The target is an HTH arsR-type domain-containing protein from unclassified Armatimonadota.

Target sequence: MDEVFKALGDPTRLRIVRMLAENGEVCVCKIVDELGIGQPAVSHHIGKLKQTGLLHSRREGQWIHYSLNIEAFETRPLAFLGDIVSTARQHVGKVSAACCE

Starting antibody Fv, with heavy (HC) and light (LC) chains each numbered sequentially: VH: EVQLVESGGGLVKPGGSLKLSCAASGFTISDYDMSWVRQTPEKRLEWVAMIFDYDSETYYPDSVKGRFTISRDNAKNTLYLQMSSLRSEDTAMYYCARYNEDYGFDYWGQGTLVTVSS VL: DIQMTQSPASQSASLGESVTITCLASQTIRNQLAWYQQKPGKSPQLLIYAADNLADGVPSRFSGSGSGTKFSFKISSLQAEDFVSYYCQQYLYFPLTFGGGTKLEIK

Predicted starting complex, target first:
Amino acid sequence: MDEVFKALGDPTRLRIVRMLAENGEVCVCKIVDELGIGQPAVSHHIGKLKQTGLLHSRREGQWIHYSLNIEAFETRPLAFLGDIVSTARQHVGKVSAACCE
Amino acid sequence: EVQLVESGGGLVKPGGSLKLSCAASGFTISDYDMSWVRQTPEKRLEWVAMIFDYDSETYYPDSVKGRFTISRDNAKNTLYLQMSSLRSEDTAMYYCARYNEDYGFDYWGQGTLVTVSS
Amino acid sequence: DIQMTQSPASQSASLGESVTITCLASQTIRNQLAWYQQKPGKSPQLLIYAADNLADGVPSRFSGSGSGTKFSFKISSLQAEDFVSYYCQQYLYFPLTFGGGTKLEIK
């Protein structure tokens, strides 16, 4: 789980995720153009997202296309945050043992 | 300090194979993208392989694709280049280099010479 | 593939002069260009990244400029140690490609 949040914890990777969310499947060349950084740098960021299972890839000739793995987002980061919020709501007002001296 | 030390070069016949090593010190190679760059006898620089730090994805130019394999052993802090089906045009000084996405190739080793000759 | 055409292939100059080296890319590379210095018998060293940013420890007499397809590298007030080889390199797209190099020789 922490690997997923580490992968999302970067401004460039969040821009990539938003771009894929808004455009569906996107060629690496368009990601390079949009971000204004080189393909090695884009591939570096994409690899961090892919390693956690958050992206799909598809090769078409010499180019690779990327899209969000929506099921992975739903079942992992979104589900985790949803559970945290739900659990916290169940315990509003709960106070643990008194502080140590 | 960052150091990269290549080894494993030598004389090999066309069609032969050779494995280069690059021992890294002063940094952990699993934290960086790593590459091999070669310099021909005519002094031209050619990029030949890149491996990314996290998913070990690899990239090659068409000139070596299918013949060269970049890899690393993170426990030994060592990068490798497995070369096969060697050709005379593969004769070069092979440099191990660290890649920084903001700066390019920021540290290079001293090189190891590969000579492909009958 | 993006071809990098570097000129001149060699250049003679005197101490204290200024020189300019040019790289042309076969298609736009935005600002994704680096310049390297290579001394005889040594590996290349990064001088400039992103077309115009000096790497740490590089003397201010070195500078770079350009974007798109045309890039320049300038050395002001040449020192004896500057008479070595220089290479440009694009890193916008794989395969990463280098210019043919420029050998700077003392007149």

All structures and binding outcomes here are computed, and none is measured.

## Round 1

What happens with tryptophan in place of HC Tyr54 and alanine in place of HC Asp55? The tyrosine touches target Gly47 and hydrogen-bonds to the Ser43 backbone; the aspartate has no steady partner.

The pair is predicted to be neutral, so the starting design remains the running best. Tryptophan loses the hydrogen bond but rests on target Gly47 and Gln51, perhaps an even trade.

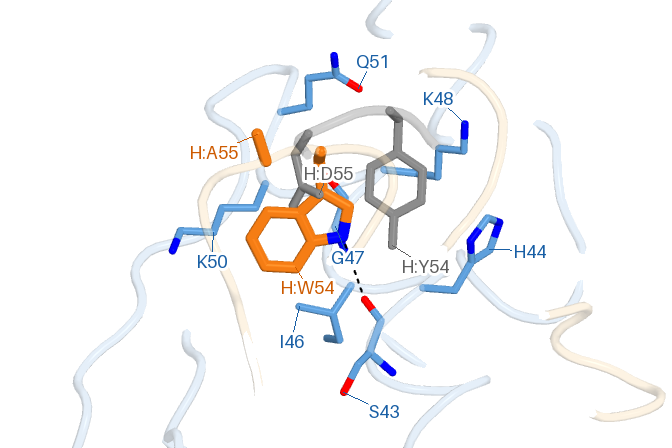
Tryptophan at HC 54 and alanine at HC 55 near target Ser43, Gly47 and Gln51, with old side chains gray, new ones orange and target residues blue. Here and below, any dashes link polar atoms that lie close in one sampled model; the text follows the consensus of the predictions, so the two can differ.

## Round 2

How does lysine in place of HC Asp55 fare with isoleucine in place of LC Tyr93? Only the tyrosine has steady contacts, lying against target Val32 and Gln39 and hydrogen-bonding to Asp33.

The predicted effect is negative. No reliable pose emerges, so contacts cannot show which replacement is responsible.

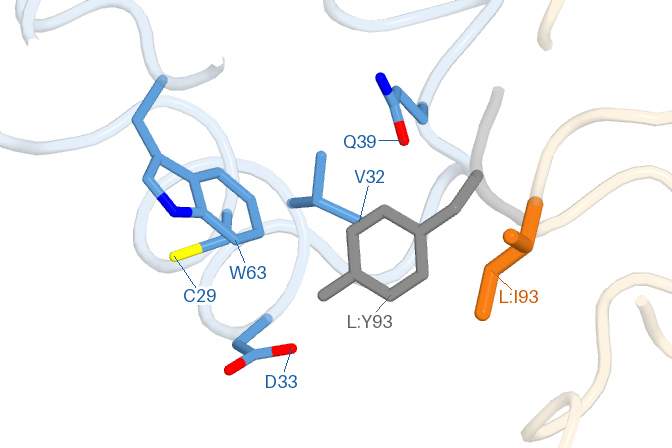
Isoleucine at LC 93, with target Val32, Asp33 and Gln39.

## Round 3

What about asparagine in place of HC Tyr54 and glutamate in place of LC Arg30? The old residues hydrogen-bond to the target backbone at Ser43 and Asp33, respectively.

This is predicted to be deleterious, and the binder's placement is uncertain. Glutamate might repel target Asp33, though its effect is not isolated.

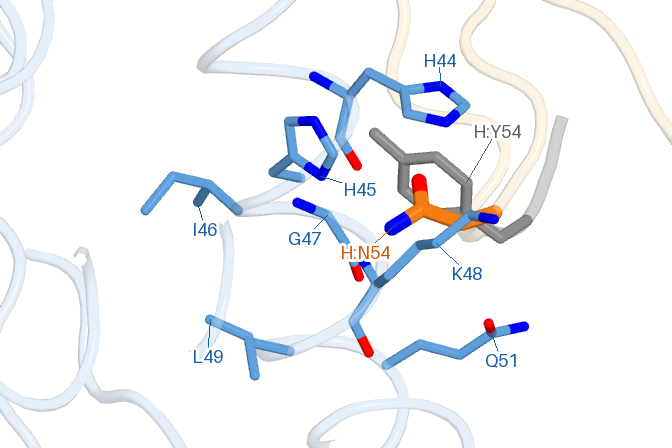
Asparagine at HC 54, overlaid on the earlier pose, with target His44, Gly47 and Lys48.

## Round 4

What follows from tyrosine in place of HC Phe52 and methionine in place of LC Tyr93? HC Phe52 meets target Pro40, Ser43 and His44, while LC Tyr93 meets target Val32, Asp33 and Gln39.

The pair has a negative predicted effect and yields no trustworthy pose. The added hydroxyl could crowd the target helix, but that is conjecture.

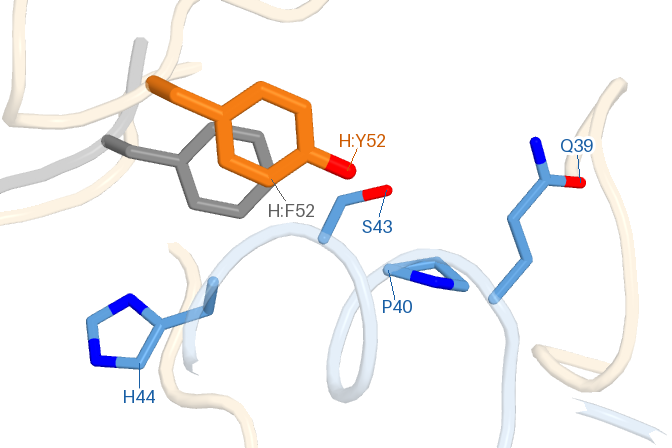
Tyrosine at HC 52, with target Pro40, Ser43 and His44.

## Round 5

HC Phe52 leans on the target's Pro40 to His44 stretch, and HC Glu57 forms a salt bridge with target Lys50. What comes of glutamine in place of Phe52 and asparagine in place of Glu57?

The prediction is neutral, and neither is kept. Glutamine touches target Ser43 and hydrogen-bonds to the Pro40 backbone, while asparagine finds no steady partner. HC Glu101 gains a hydrogen bond to target His45, and HC Tyr54 loses its bond to target Ser43. Gains and losses plausibly cancel.

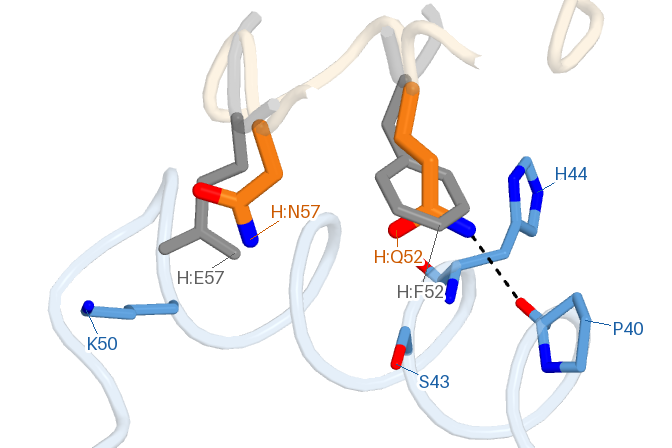
Glutamine at HC 52 and asparagine at HC 57, with target Pro40, Ser43 and Lys50.

## Round 6

What do phenylalanine in place of HC Tyr99 and arginine in place of LC Tyr93 do? The HC tyrosine covers target Pro40; the LC tyrosine contacts target Val32, Asp33 and Gln39.

Together they are predicted to be deleterious. Without a dependable model of the complex, the cause stays open.

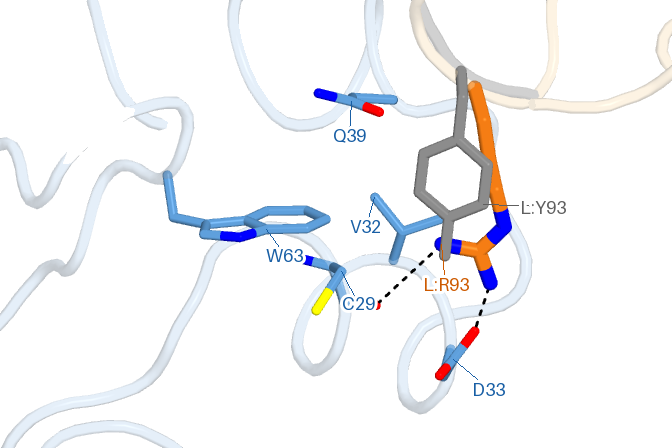
Arginine at LC 93, with target Val32, Asp33 and Gln39.

## Round 7

How about arginine in place of LC Leu92 and glutamine in place of LC Tyr93? Both old side chains touch target Val32, and the leucine's backbone hydrogen-bonds to that of target Gln39.

The predicted effect is negative, with the pose unresolved. Polar side chains may be poor companions for the nonpolar valine.

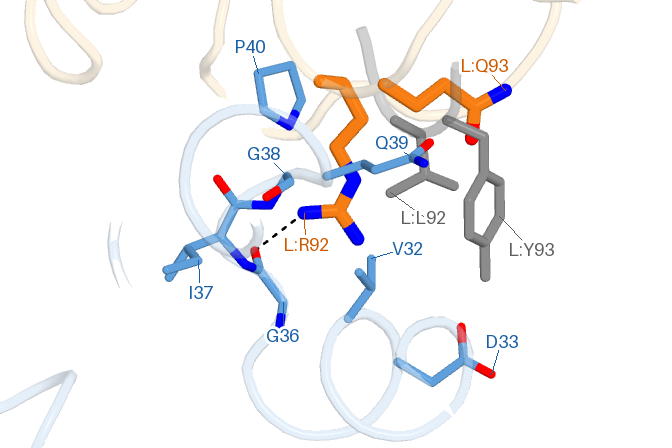
Arginine at LC 92 and glutamine at LC 93, with target Val32, Asp33 and Gln39.

## Round 8

What results from proline in place of HC Tyr54 and threonine in place of LC Leu96? The tyrosine contacts target Ser43 and Gly47, and the leucine sits against target Pro40.

The combination is predicted to be deleterious, and its contacts cannot be read reliably. Proline may distort the loop, or threonine may offer too little nonpolar surface.

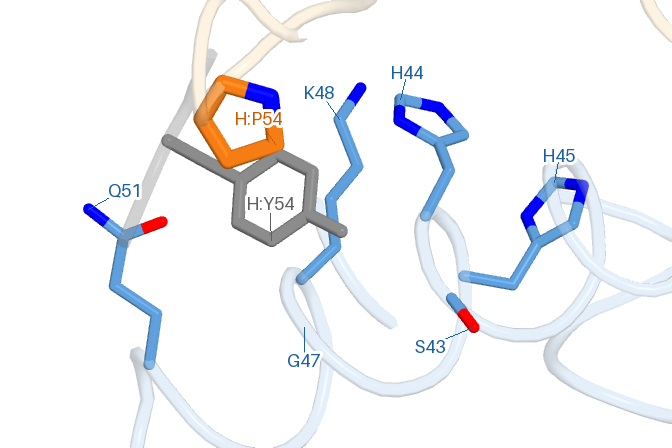
Proline at HC 54, with target Ser43, Gly47 and Gln51.

## Round 9

What happens with leucine in place of HC Asp33 and valine in place of HC Phe52? The aspartate, in CDR-H1, hydrogen-bonds to target His44; the phenylalanine, in CDR-H2, touches target Pro40, Ser43 and His44.

The predicted effect is strongly positive, making this the running best. Leucine lies against target Pro40 and His44, and valine against Ser43. HC Tyr54 loses its bond to target Ser43, but HC Asp53 now hydrogen-bonds to target His44 and HC Asp55 forms a salt bridge with target Lys50. Leucine likely suits the proline ring while the smaller valine lets CDR-H2 resettle, though neither can be credited alone.

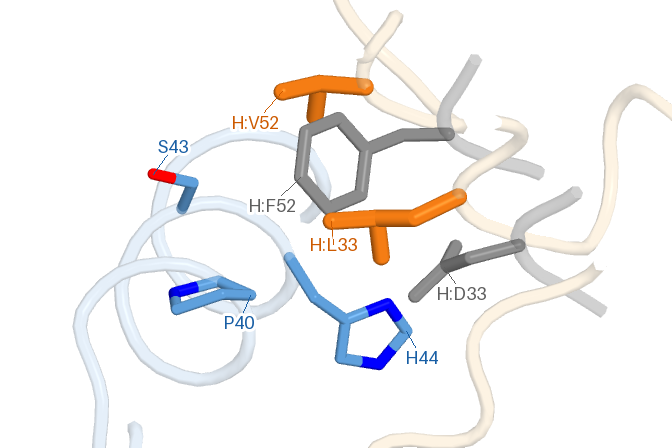
Leucine at HC 33 and valine at HC 52, with target Pro40, Ser43 and His44.

## Round 10

How do tryptophan in place of HC Tyr59 and phenylalanine in place of HC Tyr99 fare? Tyr59 only grazes target Gln39, Ser43, Ile64 and Tyr66, while HC Tyr99 rests on target Pro40.

They are predicted to be beneficial and are carried forward. Tryptophan meets target Trp63 and Ile64, and phenylalanine stays on Pro40. Hydrogen bonds form from HC Glu57 to target Tyr66 and from the HC Thr58 backbone to target Arg59. A closer fit to the target's strands may outweigh the losses, which include a salt bridge between HC Glu57 and target Arg59.

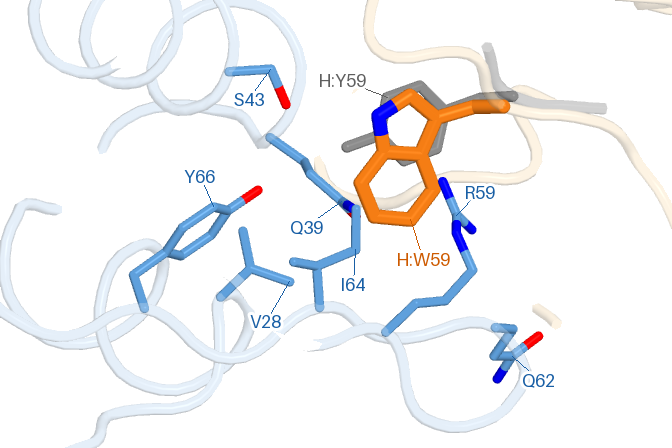
Tryptophan at HC 59, with target Arg59, Ile64 and Tyr66.

## Round 11

HC Asp53 hydrogen-bonds to target His44, and the HC Thr58 backbone to target Arg59. What comes of asparagine in place of Asp53 and serine in place of Thr58?

The pair is predicted to be deleterious. Serine preserves the backbone bond, but asparagine merely brushes target His44 and Lys48. The missing bond to histidine is the likelier cause.

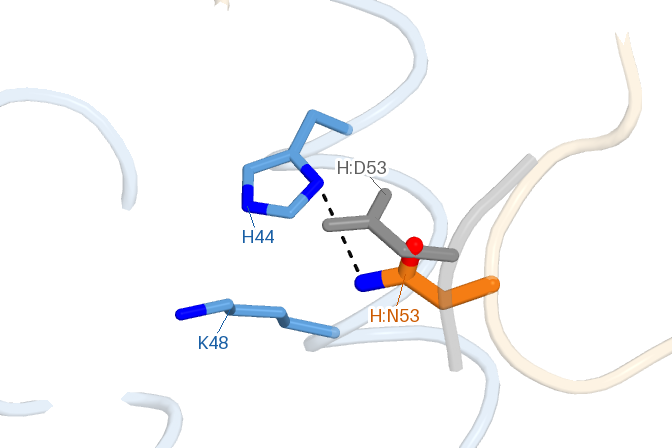
Asparagine at HC 53, with target His44 and Lys48.

## Round 12

What about leucine in place of HC Phe99 and aspartate in place of LC Phe94? Both rings touch target Pro40, and LC Phe94 also engages target Gln39 through packing and a backbone hydrogen bond.

Here the predicted effect is strongly negative, and no credible pose results. Removing the rings and adding a charge probably spoils the nonpolar surroundings of target Pro40.

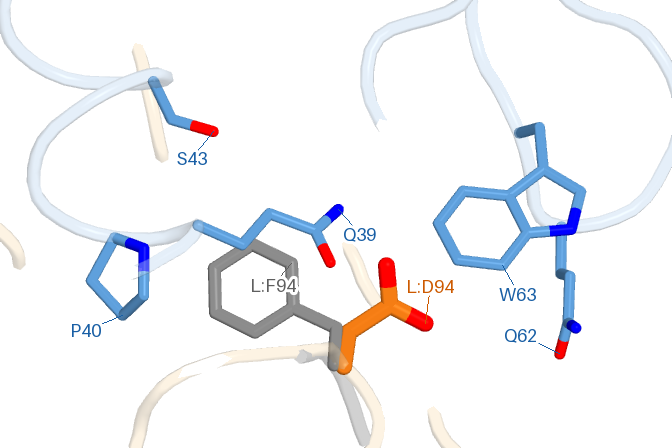
Aspartate at LC 94, overlaid on the earlier pose, with target Gln39 and Pro40.

## Round 13

What follows from aspartate in place of LC Tyr91 and leucine in place of LC Tyr93? The former tyrosine skims target Gly38, Gln39 and Pro40; the latter now touches target Cys29, Val32 and Trp63 and hydrogen-bonds to Asp33.

Predicted to be beneficial, both replacements join the running best. Aspartate stays peripheral, and leucine fits against target Val32 and Gln39. HC Glu57 gains packing with target Tyr66, while LC Gln32 loses a hydrogen bond to target Gly38. The bond to target Asp33 seems dispensable, but the contacts do not clearly explain the gain.

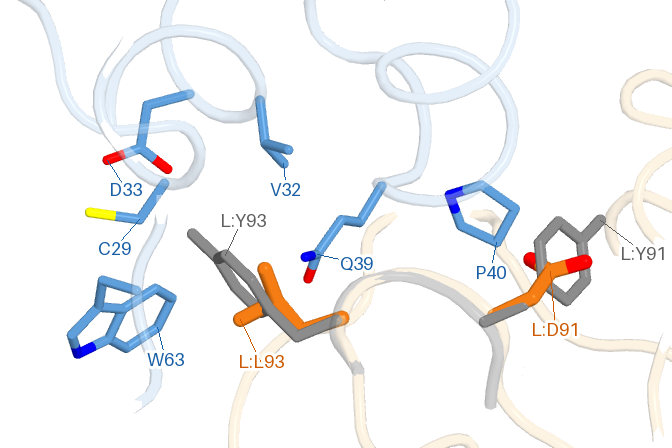
Aspartate at LC 91 and leucine at LC 93, with target Val32, Gln39 and Pro40.

## Round 14

What do asparagine in place of LC Asp91 and proline in place of LC Phe94 do? The aspartate scarcely reaches the target; the phenylalanine covers target Gln39 and Pro40 and makes a backbone hydrogen bond to Gln39.

They are predicted to be strongly deleterious. Asparagine remains marginal, and proline retains only packing against target Gln39. HC Trp59 gains contacts, but others in CDR-H2 go, including the salt bridge from HC Glu57 to target Lys50. Proline lacks both an aromatic ring and a backbone NH, which likely explains the loss.

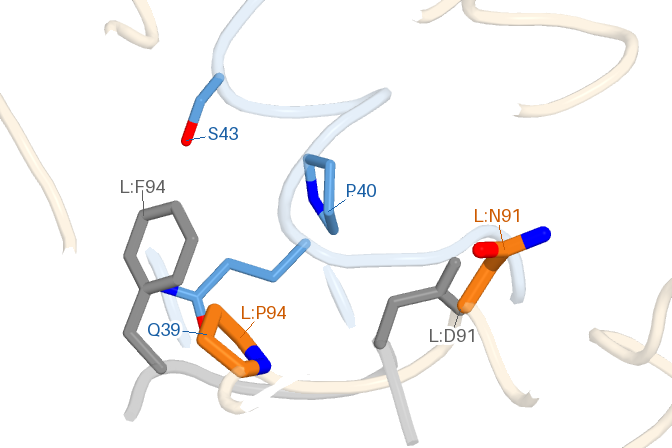
Asparagine at LC 91 and proline at LC 94, with target Gln39, Pro40 and Ser43.

## Round 15

How about glutamate in place of HC Asp55 and phenylalanine in place of LC Leu92? The aspartate touches target Gly47 and pairs with Lys50; the leucine contacts target Val32 and the Gln39 backbone.

The predicted effect is negative. Phenylalanine keeps leucine's contacts, whereas glutamate has no steady partner. Despite its identical charge, it may be too long to hold the salt bridge.

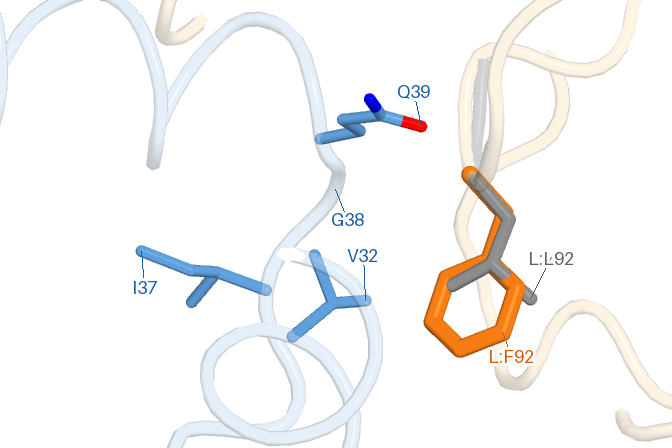
Phenylalanine at LC 92, with target Val32 and Gln39.

## Round 16

LC Gln32 touches target Gly38, and LC Leu93 touches target Val32 and Gln39. What results from histidine in place of LC Gln32 and tryptophan in place of LC Leu93?

This pair is predicted to be deleterious. Histidine hydrogen-bonds to the target Gly36 backbone and touches Ile37, while tryptophan spreads over target Cys29, Val32, Asp33 and Gln39. However, HC Thr58 loses target Arg59 and LC Leu92 loses target Val32, suggesting that the added bulk shifts the binder.

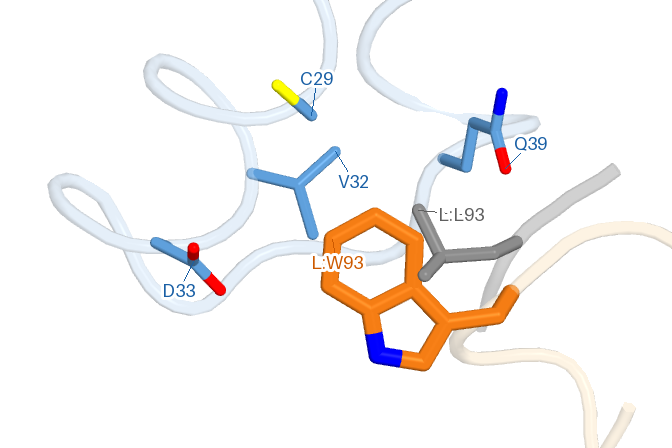
Tryptophan at LC 93, with target Cys29, Val32, Asp33 and Gln39.

## Round 17

What happens with glutamate in place of HC Asp55 and tyrosine in place of HC Trp59? The aspartate pairs with target Lys50, and the tryptophan lies on target Ile64.

A negative effect is predicted. Tyrosine keeps target Ile64 and hydrogen-bonds to Ser43, and LC Arg30 gains a salt bridge with target Asp33. But glutamate again lacks a partner, HC Glu57 leaves target Ile64, and HC Thr58 loses target Arg59. The repeated result casts suspicion on the new glutamate without isolating it.

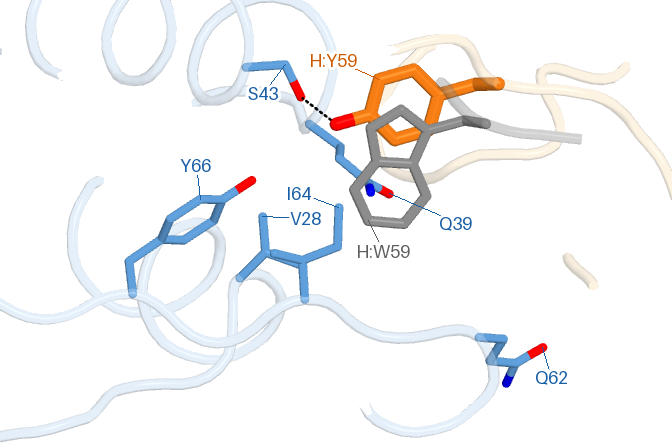
Tyrosine at HC 59, with target Ser43, Ile64 and Tyr66.

## What the predictions favor

The overall best design combines the replacements of rounds 9, 10 and 13: VH: EVQLVESGGGLVKPGGSLKLSCAASGFTISDYLMSWVRQTPEKRLEWVAMIVDYDSETWYPDSVKGRFTISRDNAKNTLYLQMSSLRSEDTAMYYCARFNEDYGFDYWGQGTLVTVSS VL: DIQMTQSPASQSASLGESVTITCLASQTIRNQLAWYQQKPGKSPQLLIYAADNLADGVPSRFSGSGSGTKFSFKISSLQAEDFVSYYCQQDLLFPLTFGGGTKLEIK

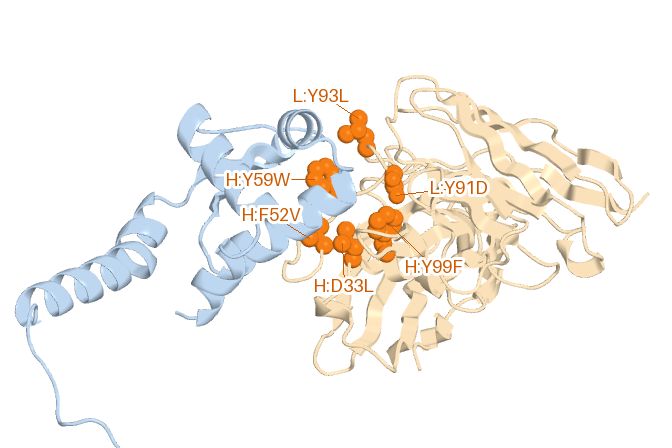
The whole final complex, with the target pale blue, the binder pale orange and side chains that differ from the start as orange spheres.

This design is predicted to be far better than the start, with moderate confidence in its interface. Because replacements come in pairs, preferences at single positions are inferences.

The predictions favor nonpolar side chains around target Pro40: leucine at HC 33 and phenylalanine at HC 99 and LC 94, with a compact valine at HC 52 against target Ser43. Leucines at LC 92 and 93 suit target Val32, and the backbones of LC 92 and 94 hold target Gln39. In CDR-H2, the favored residues are aspartate at HC 53 for target His44, aspartate at HC 55 for target Lys50, and tryptophan at HC 59 for target Ile64.

The predictions weigh most heavily against pairs that put aspartate or proline at LC 94. They also discourage polar side chains or tryptophan beside target Val32, and even the conservative choices of asparagine at HC 53 and glutamate at HC 55.